Designing a nanobody against a tetratricopeptide repeat-containing protein

A helical tyrosine, ringed by leucine, histidine and arginine side chains, marks the site explored here on a tetratricopeptide repeat-containing protein from Desulfovibrionaceae. All structures and binding effects below are model predictions, and experiments might show otherwise.

The target sequence is: MPELKAIADYNRRAMRAAGEGRLEQALLNLSMALRLAREIRRVQLESYSKGNMGLVYLMAGKRREAAVCFRLALQRAKTECGSDHPLCYALKNNIRKMSVRQRSAA

The starting nanobody (VHH) is: QVQLVESGGGLVQSGDSLRLSCTASGRDLDPVYMGWYRQAPGKRRELVADINDLGGTRYADSVKGRFTISRDNTKDTVYLQMNSLKPEDTAVYYCNAIIFYDFRRYWGKGTQVTVSS

Structure prediction before any mutation:
């Protein structure tokens, strides 16, 4: 399914760009991934892409925006994948690692 | 359609090392997560380690510092380097993959690791 490959490619390009310091380009690619995942109604892929968007915001020092992304992604991932899924674990862990002012306990 | 083939298990002595490998095969794979679970007799299957397609790793507390997970995305293969093995590590080790297109878990048949004193 070419949309699935495109979403995967957008996520990979985004995280490569973020690692190279090009955070605006990373967010653009993730916005494309999110839009496409919504068009094909793949909630798991929305959650995955939103979690990556949270990581990019965290790299940019935008902790509030990152926390929103992680919490939204976690809520949907729990419903669609189950709480024991590695995506849920990764999102919970990212929420705990944030040193905003206090832990952003859900 | 998706098949996972483990290798590298065996019988070793306490303190030895083993390296497990697992290759995912099938059409249009895109593993998001690959990893290892284990199940000892009479116990529940537990996570040992997993790794996502971006290199992020997770380890069980009981194996941290002794086990290392890695993957080769060009071969859809995950590896588990197990150092300083203990009898408590004795279990069937199952490869696990989660495929991008459906986000479902797929399991290998498992490989036995036995660590004697």
């Amino acid at each position: 399914m070419p949309e699935l490959k495109a979403i995967a490619d957008y996520n990979r390009r985004a995280m490569r760009a973020a690692g190279e310091g090009r955070l605006e380009q990373a967010l653009l690619n993730l916005s494309m991934a999110l839009r496409l995942a919504r068009e094909i109604r793949r909630v798991q892929l929305e959650s995955y892409s939103k979690g990556n968007m949270g990581l990019v915001y965290l790299m940019a020092g935008k902790r509030r925006e990152a926390a929103v992304c992680f919490r939204l992604a976690l809520q949907r991932a729990k419903t669609e994948c189950g709480s024991d899924h590695p995506l849920c674990y990764a999102l919970k862990n990212n929420i705990r690692k944030m040193s905003v002012r206090q832990r952003s306990a859900a | 359609q998706v098949q996972l083939v483990e290798s590298g298990g065996g019988l070793v002595q306490s303190g030895d090392s083993l390296r497990l490998s697992c290759t995912a095969s099938g059409r249009d794979l895109d593993p998001v997560y690959m990893g290892w679970y284990r199940q000892a007799p009479g116990k529940r299957r537990e996570l040992v380690a997993d790794i996502n397609d971006l290199g992020g790793t997770r380890y069980a507390d009981s194996v941290k510092g002794r086990f290392t997970i890695s993957r080769d995305n060009t071969k859809d293969t995950v590896y588990l380097q197990m150092n300083s093995l203990k009898p408590e590590d004795t279990a069937v080790y199952y490869c696990n993959a989660i495929i991008f297109y459906d986000f479902r878990r797929y399991w290998g048949k498992g490989t036995q690791v036995t660590v004697s004193s």

Numbering runs sequentially along each chain, with no antibody scheme. Every change is in the binder, and each mutant is built from and compared with the current lead, initially the starting design.

1. In CDR3, Ile98 rests against target His85 and Pro86, and Phe100 against target Ile7, Ala8, Leu45 and Tyr48. Do p.Ile98Asp and p.Phe100Glu improve complementarity? No, predicted binding worsens, and the lead stays. The mutant cannot be placed reliably, perhaps because carboxylates are costly to bury against this largely nonpolar surface.

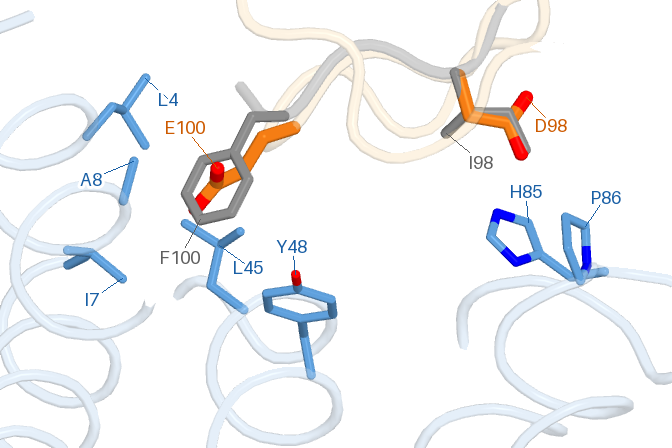
Changes p.Phe100Glu and p.Ile98Asp are laid onto the earlier design's pose near target Leu45, Tyr48, His85 and Pro86, with old side chains gray, new ones orange and target residues blue. Only one of the repeated predictions is pictured each time, with dashes for its possible hydrogen bonds; only those that persist from model to model count as bonds in the text.

2. In CDR2, Asp53 hydrogen-bonds to target Tyr48, while Gly56 has no stable partner. Is the mutant with p.Asp53Glu and p.Gly56Phe stronger, weaker or unchanged? It is a stronger predicted binder and becomes the lead. Glu53 keeps the hydrogen bond and adds a salt bridge to target Arg12, plausibly through its longer reach. Phe56 meets target Leu55, so either change could contribute.

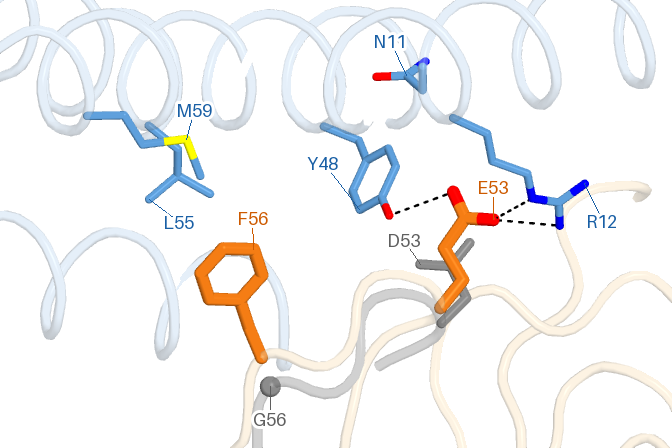
Changes p.Asp53Glu and p.Gly56Phe appear with target Arg12, Tyr48 and Leu55.

3. Leu54 in CDR2 lies against target Met15, and Ile98 against target His85 and Pro86. Would p.Leu54Asn with p.Ile98Val make binding worse or better? Better, by prediction, and both are carried forward. Asn54 only grazes Met15, while Val98 keeps its partners. Binder Phe103 gains a backbone hydrogen bond to His85, which binder Arg105 now contacts too. The smaller valine may let CDR3 settle closer.

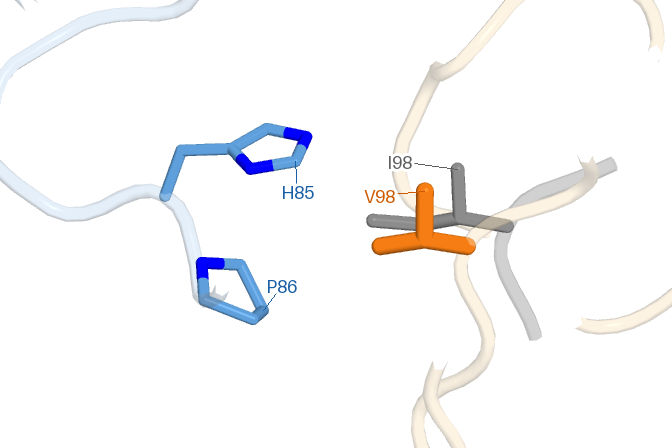
Change p.Ile98Val is shown beside target His85 and Pro86.

4. Arg58 in CDR2 leans on target Tyr89, and Arg105 in CDR3 on target His85 and Pro86. Do p.Arg58Pro and p.Arg105Trp improve, impair or maintain binding? They likely impair it severely and are discarded. No dependable pose emerges. Proline may distort the backbone, or tryptophan may crowd the target.

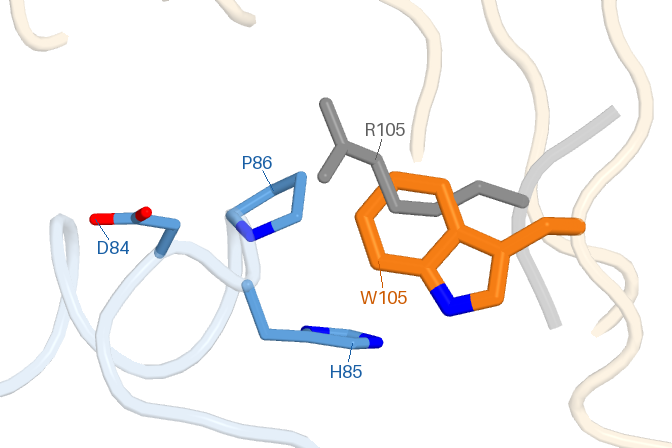
Change p.Arg105Trp appears with target Asp84, His85 and Pro86.

5. Phe56 now lacks a lasting contact, while Phe103 in CDR3 sits among target Gln44, Leu45, Tyr48, His85 and Leu87. Do p.Phe56His and p.Phe103Trp improve the fit? No, modelled binding worsens greatly, and the lead stands. His56 skims target Leu55. Trp103 loses Leu87 and the backbone hydrogen bond to His85, and binder Arg105 also leaves His85. The larger ring may not seat properly.

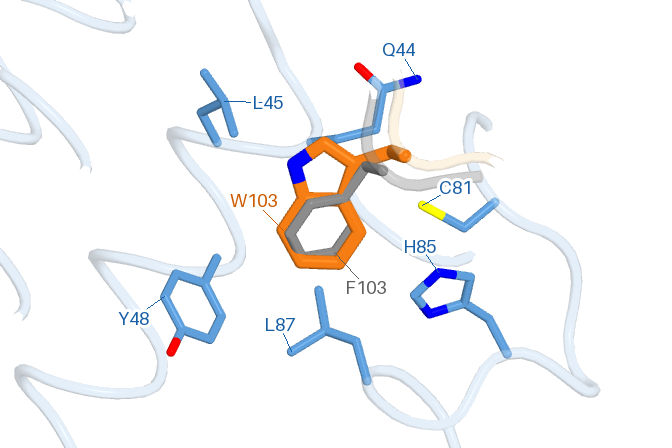
Change p.Phe103Trp is drawn among target Gln44, Leu45, Tyr48, His85 and Leu87.

6. Asn54 brushes target Met15, and Phe103 fills its pocket between target Leu45 and His85. Does p.Asn54Met with p.Phe103Trp give a stronger, weaker or unchanged binder? The prediction is much weaker, so neither is kept. The docking is uncertain. Tryptophan again falls under suspicion, although it is never tested alone.

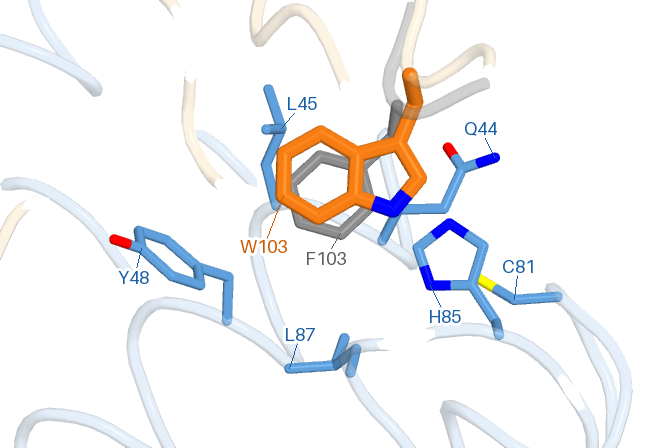
Change p.Phe103Trp is shown with target Leu45, Tyr48, Cys81 and His85.

7. Glu53 bonds to target Arg12 and Tyr48, while Tyr101 in CDR3 contacts target Leu4 and makes a backbone hydrogen bond to target Arg42. Would p.Glu53Asp and p.Tyr101Phe make binding worse or better? Far worse in the model, leaving the lead in place. Tyr48 and Leu4 remain engaged, but the bonds to Arg12 and Arg42 disappear. Either loss could explain the drop.

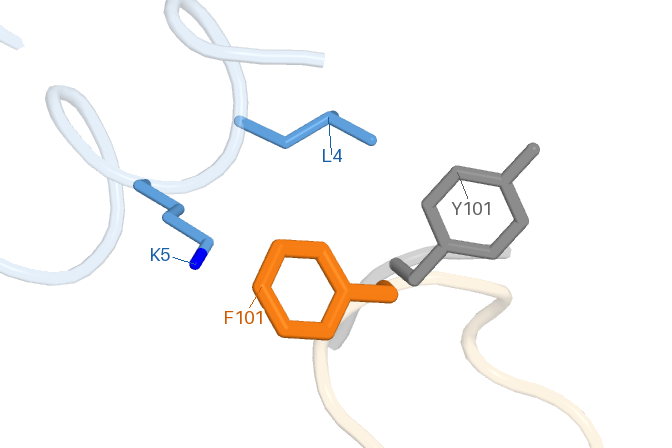
Change p.Tyr101Phe appears beside target Leu4 and Lys5.

8. Tyr33 in CDR1 covers target Pro86 and Leu87, and Phe103 also touches Leu87 from its pocket. Do p.Tyr33Arg and p.Phe103Asp improve, impair or maintain binding? They are expected to impair it badly and are dropped. The model finds no trustworthy arrangement, probably because charges replace rings on a greasy patch.

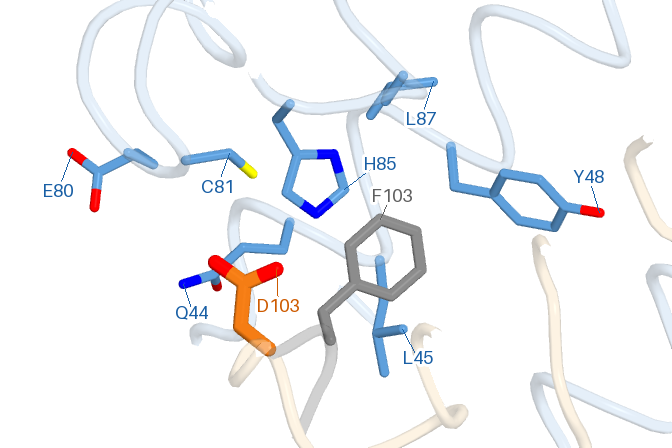
Change p.Phe103Asp is laid onto the earlier design's pose among target Leu45, Tyr48, His85 and Leu87.

9. Phe100 contacts target Ile7, Ala8, Leu45 and Tyr48, and Arg105 contacts target His85 and Pro86. Do p.Phe100Ala and p.Arg105Glu improve complementarity? No, computed binding falls sharply, and the lead is retained. The binder's position is unresolved. Alanine may leave a cavity, and glutamate may be repelled by nearby target Asp84.

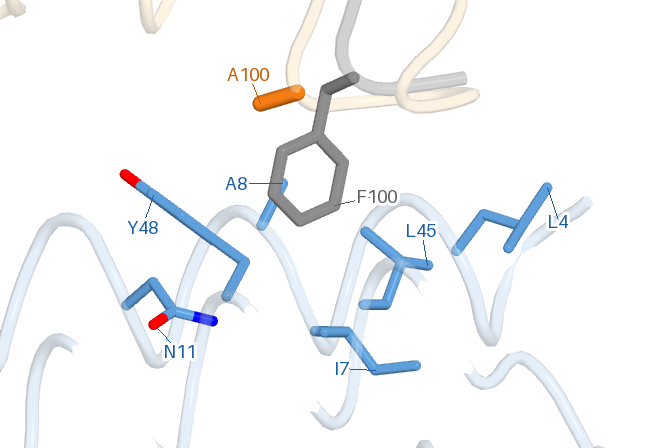
Change p.Phe100Ala is drawn with target Ile7, Ala8, Leu45 and Tyr48.

10. Arg104 in CDR3 makes no consistent contact with the target. Does p.Arg104Lys give a stronger, weaker or unchanged binder? It gives a stronger predicted binder, which becomes the lead. Lysine has no regular partner either, so the contacts do not explain the gain.

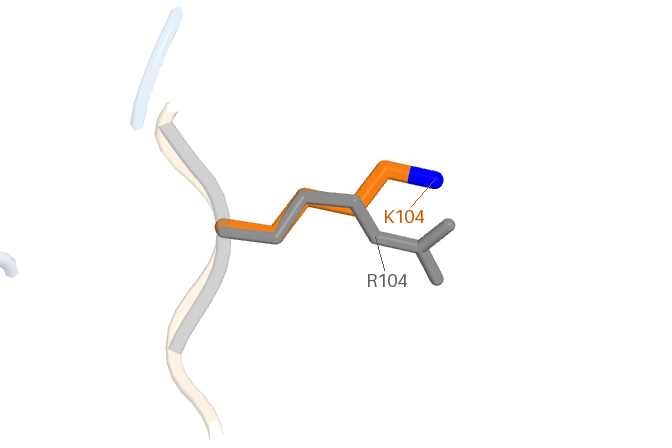
Change p.Arg104Lys is shown with no target residue close enough to draw.

11. Asp102 in CDR3 also lacks a steady partner. Would p.Asp102Asn make binding worse or better? Much worse, according to the model, so aspartate stays. Asn102 grazes target Gln44. Binder Tyr33, Phe56 and Arg58 gain target Ala90, Leu55 and Asn93, respectively, while binder Val98 loses target His85. These shifts do not readily explain the drop, but aspartate may help shape the loop.

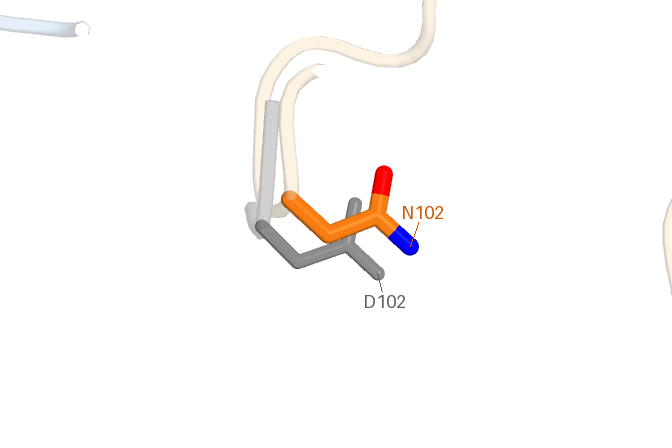
Change p.Asp102Asn is shown without any target residue in drawing range.

12. Asp50 in CDR2 skims target Pro86. Arg105 contacts target His85 and Pro86, and now holds target Asp84 by a salt bridge and a hydrogen bond to its backbone. Do p.Asp50Pro and p.Arg105Asn improve, impair or maintain binding? They likely impair it and are set aside. Pro50 meets target Tyr89 and binder Arg58 gains target Asn93, but Asn105 loses Asp84 and hardly reaches His85 and Pro86. A short, neutral amide seems a poor substitute for arginine.

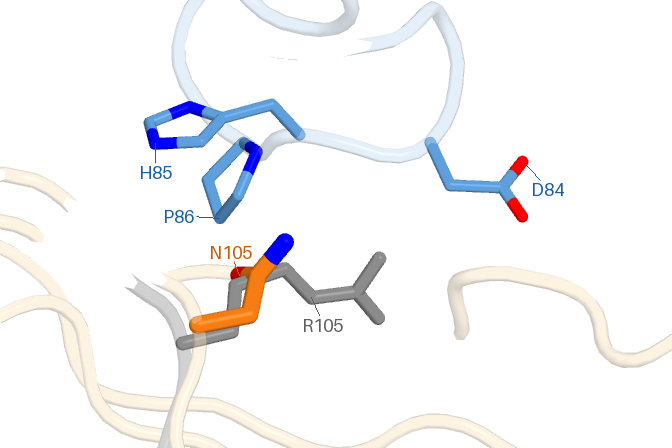
Change p.Arg105Asn appears with target Asp84, His85 and Pro86.

13. Leu29 in CDR1 has no persistent contact, while Phe100 lies against target Ile7, Ala8, Leu45 and Tyr48. Do p.Leu29Pro and p.Phe100Tyr improve the fit? Yes, predicted binding improves, and this mutant becomes the lead. Tyr100 trades Ile7 for target Arg12 and keeps the rest. Its hydroxyl may suit that polar edge, or Pro29, still without a partner, may stiffen CDR1.

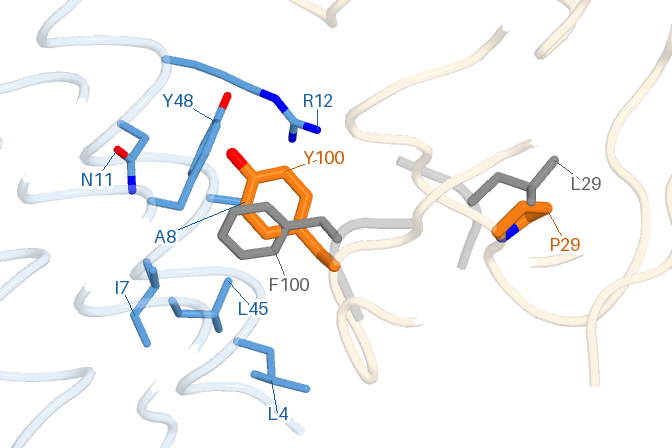
Changes p.Phe100Tyr and p.Leu29Pro are shown with target Ala8, Arg12, Leu45 and Tyr48.

14. Asp102 now brushes target Arg42 and Gln44, and Arg105 lies along target Asp84, His85 and Pro86. Do p.Asp102Glu and p.Arg105Gly give a stronger, weaker or unchanged binder? A far weaker one is predicted, so the lead holds. Glu102 adds a glancing contact with His85, Gly105 loses hold, and the pose shifts. Binder Thr57 gains a backbone hydrogen bond to target Lys97, but binder Tyr33 leaves target Pro86 and Leu87, and binder Val98 leaves His85. Removing arginine may release an anchor.

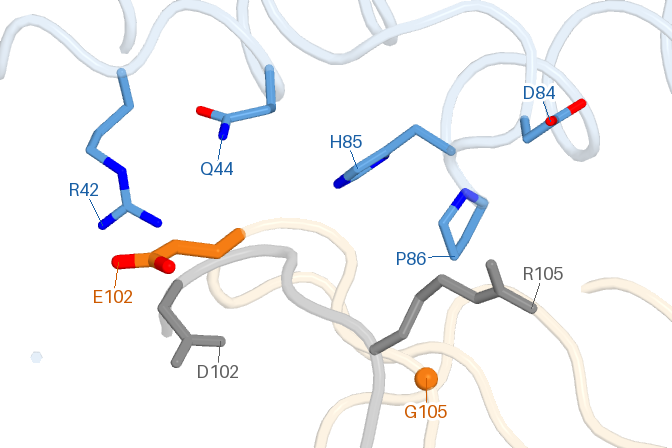
Changes p.Arg105Gly and p.Asp102Glu appear with target Arg42, Gln44, Asp84, His85 and Pro86.

15. Tyr101 engages target Leu4 and Arg42, and Phe103 contacts target Gln44, Leu45, Tyr48, Cys81, His85 and Leu87. Would p.Tyr101Ile and p.Phe103Leu make binding worse or better? Worse, by prediction, and neither is adopted. Ile101 preserves tyrosine's contacts. Leu103 keeps the backbone hydrogen bond to His85 but nestles only against Gln44 and Leu45, and binder Arg105 stops resting against target Asp84. Leucine probably underfills the pocket.

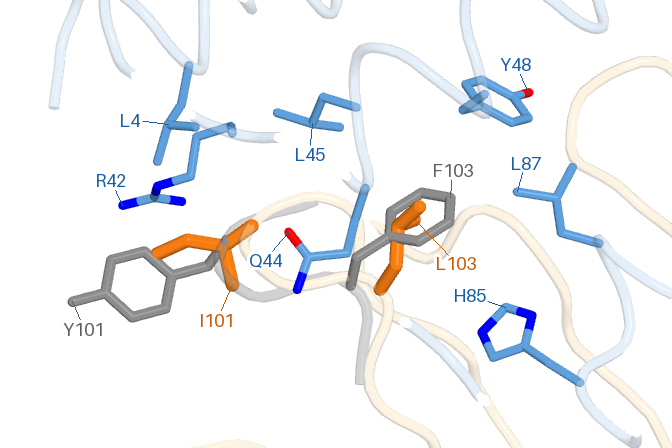
Changes p.Phe103Leu and p.Tyr101Ile are drawn with target Leu4, Arg42, Gln44, Leu45 and Tyr48.

16. Glu53 and Tyr100 both touch target Arg12 and Tyr48. Do p.Glu53Asp and p.Tyr100Phe improve, impair or maintain binding? They likely impair it greatly and are not kept. Both lose Arg12, while Phe100 regains target Ile7. Binder Tyr33 comes away from Tyr48, and binder Arg105 no longer lies against target Asp84. Engaging Arg12 appears important, though the changes cannot be separated.

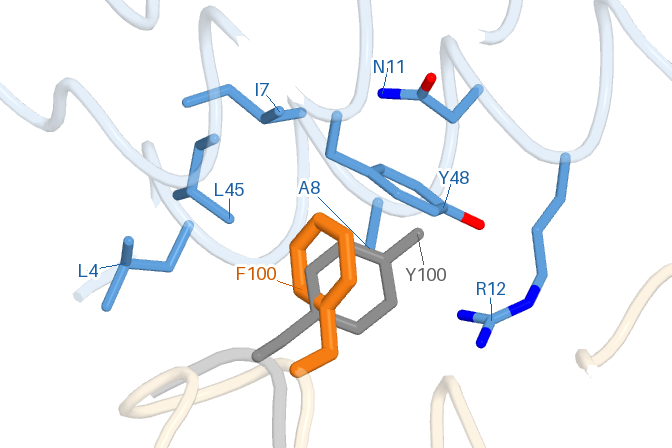
Change p.Tyr100Phe is shown with target Ile7, Ala8, Arg12, Leu45 and Tyr48.

The best design is mutant 13, with a confidently modelled interface and far better predicted binding than the start. It carries p.Leu29Pro, p.Asp53Glu, p.Leu54Asn, p.Gly56Phe, p.Ile98Val, p.Phe100Tyr and p.Arg104Lys.

Its sequence is: QVQLVESGGGLVQSGDSLRLSCTASGRDPDPVYMGWYRQAPGKRRELVADINENGFTRYADSVKGRFTISRDNTKDTVYLQMNSLKPEDTAVYYCNAVIYYDFKRYWGKGTQVTVSS

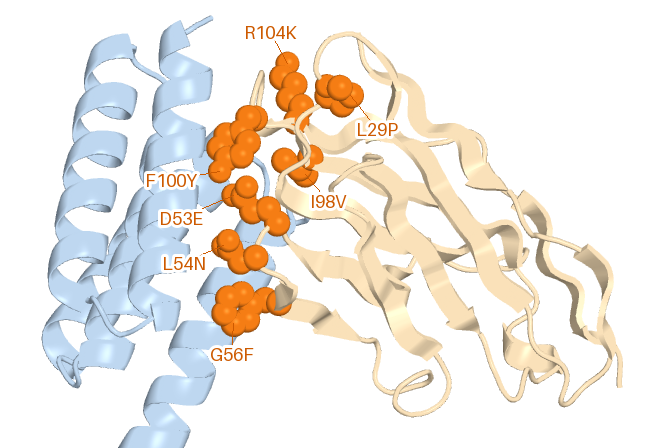
The whole final complex shows the target in pale blue and the binder in pale orange, with side chains that differ from the start as orange spheres.

For this target, the predictions favor aromatic rings around its Leu45 and Tyr48: tyrosine at binder position 100, and phenylalanine at 103 reaching toward the target's His85 and Leu87. Binder Tyr33 and a compact Val98 cover target Pro86, while binder Tyr101 covers target Leu4. At the rim, they favor complementary charges with enough reach: binder Glu53 and Asp30 for target Arg12, binder Asp28 for target Lys5, and binder Arg105 beside target Asp84. Binder Asp102 and Lys104 are also preferred, despite little direct contact.

The predictions weigh against charges on the nonpolar core, a larger or smaller side chain at binder position 103, shortening Glu53, and replacing Asp102 or Arg105. Most of this evidence comes from paired changes, so single-position preferences remain inferences, except for lysine over arginine at 104 and aspartate over asparagine at 102, which are modelled alone.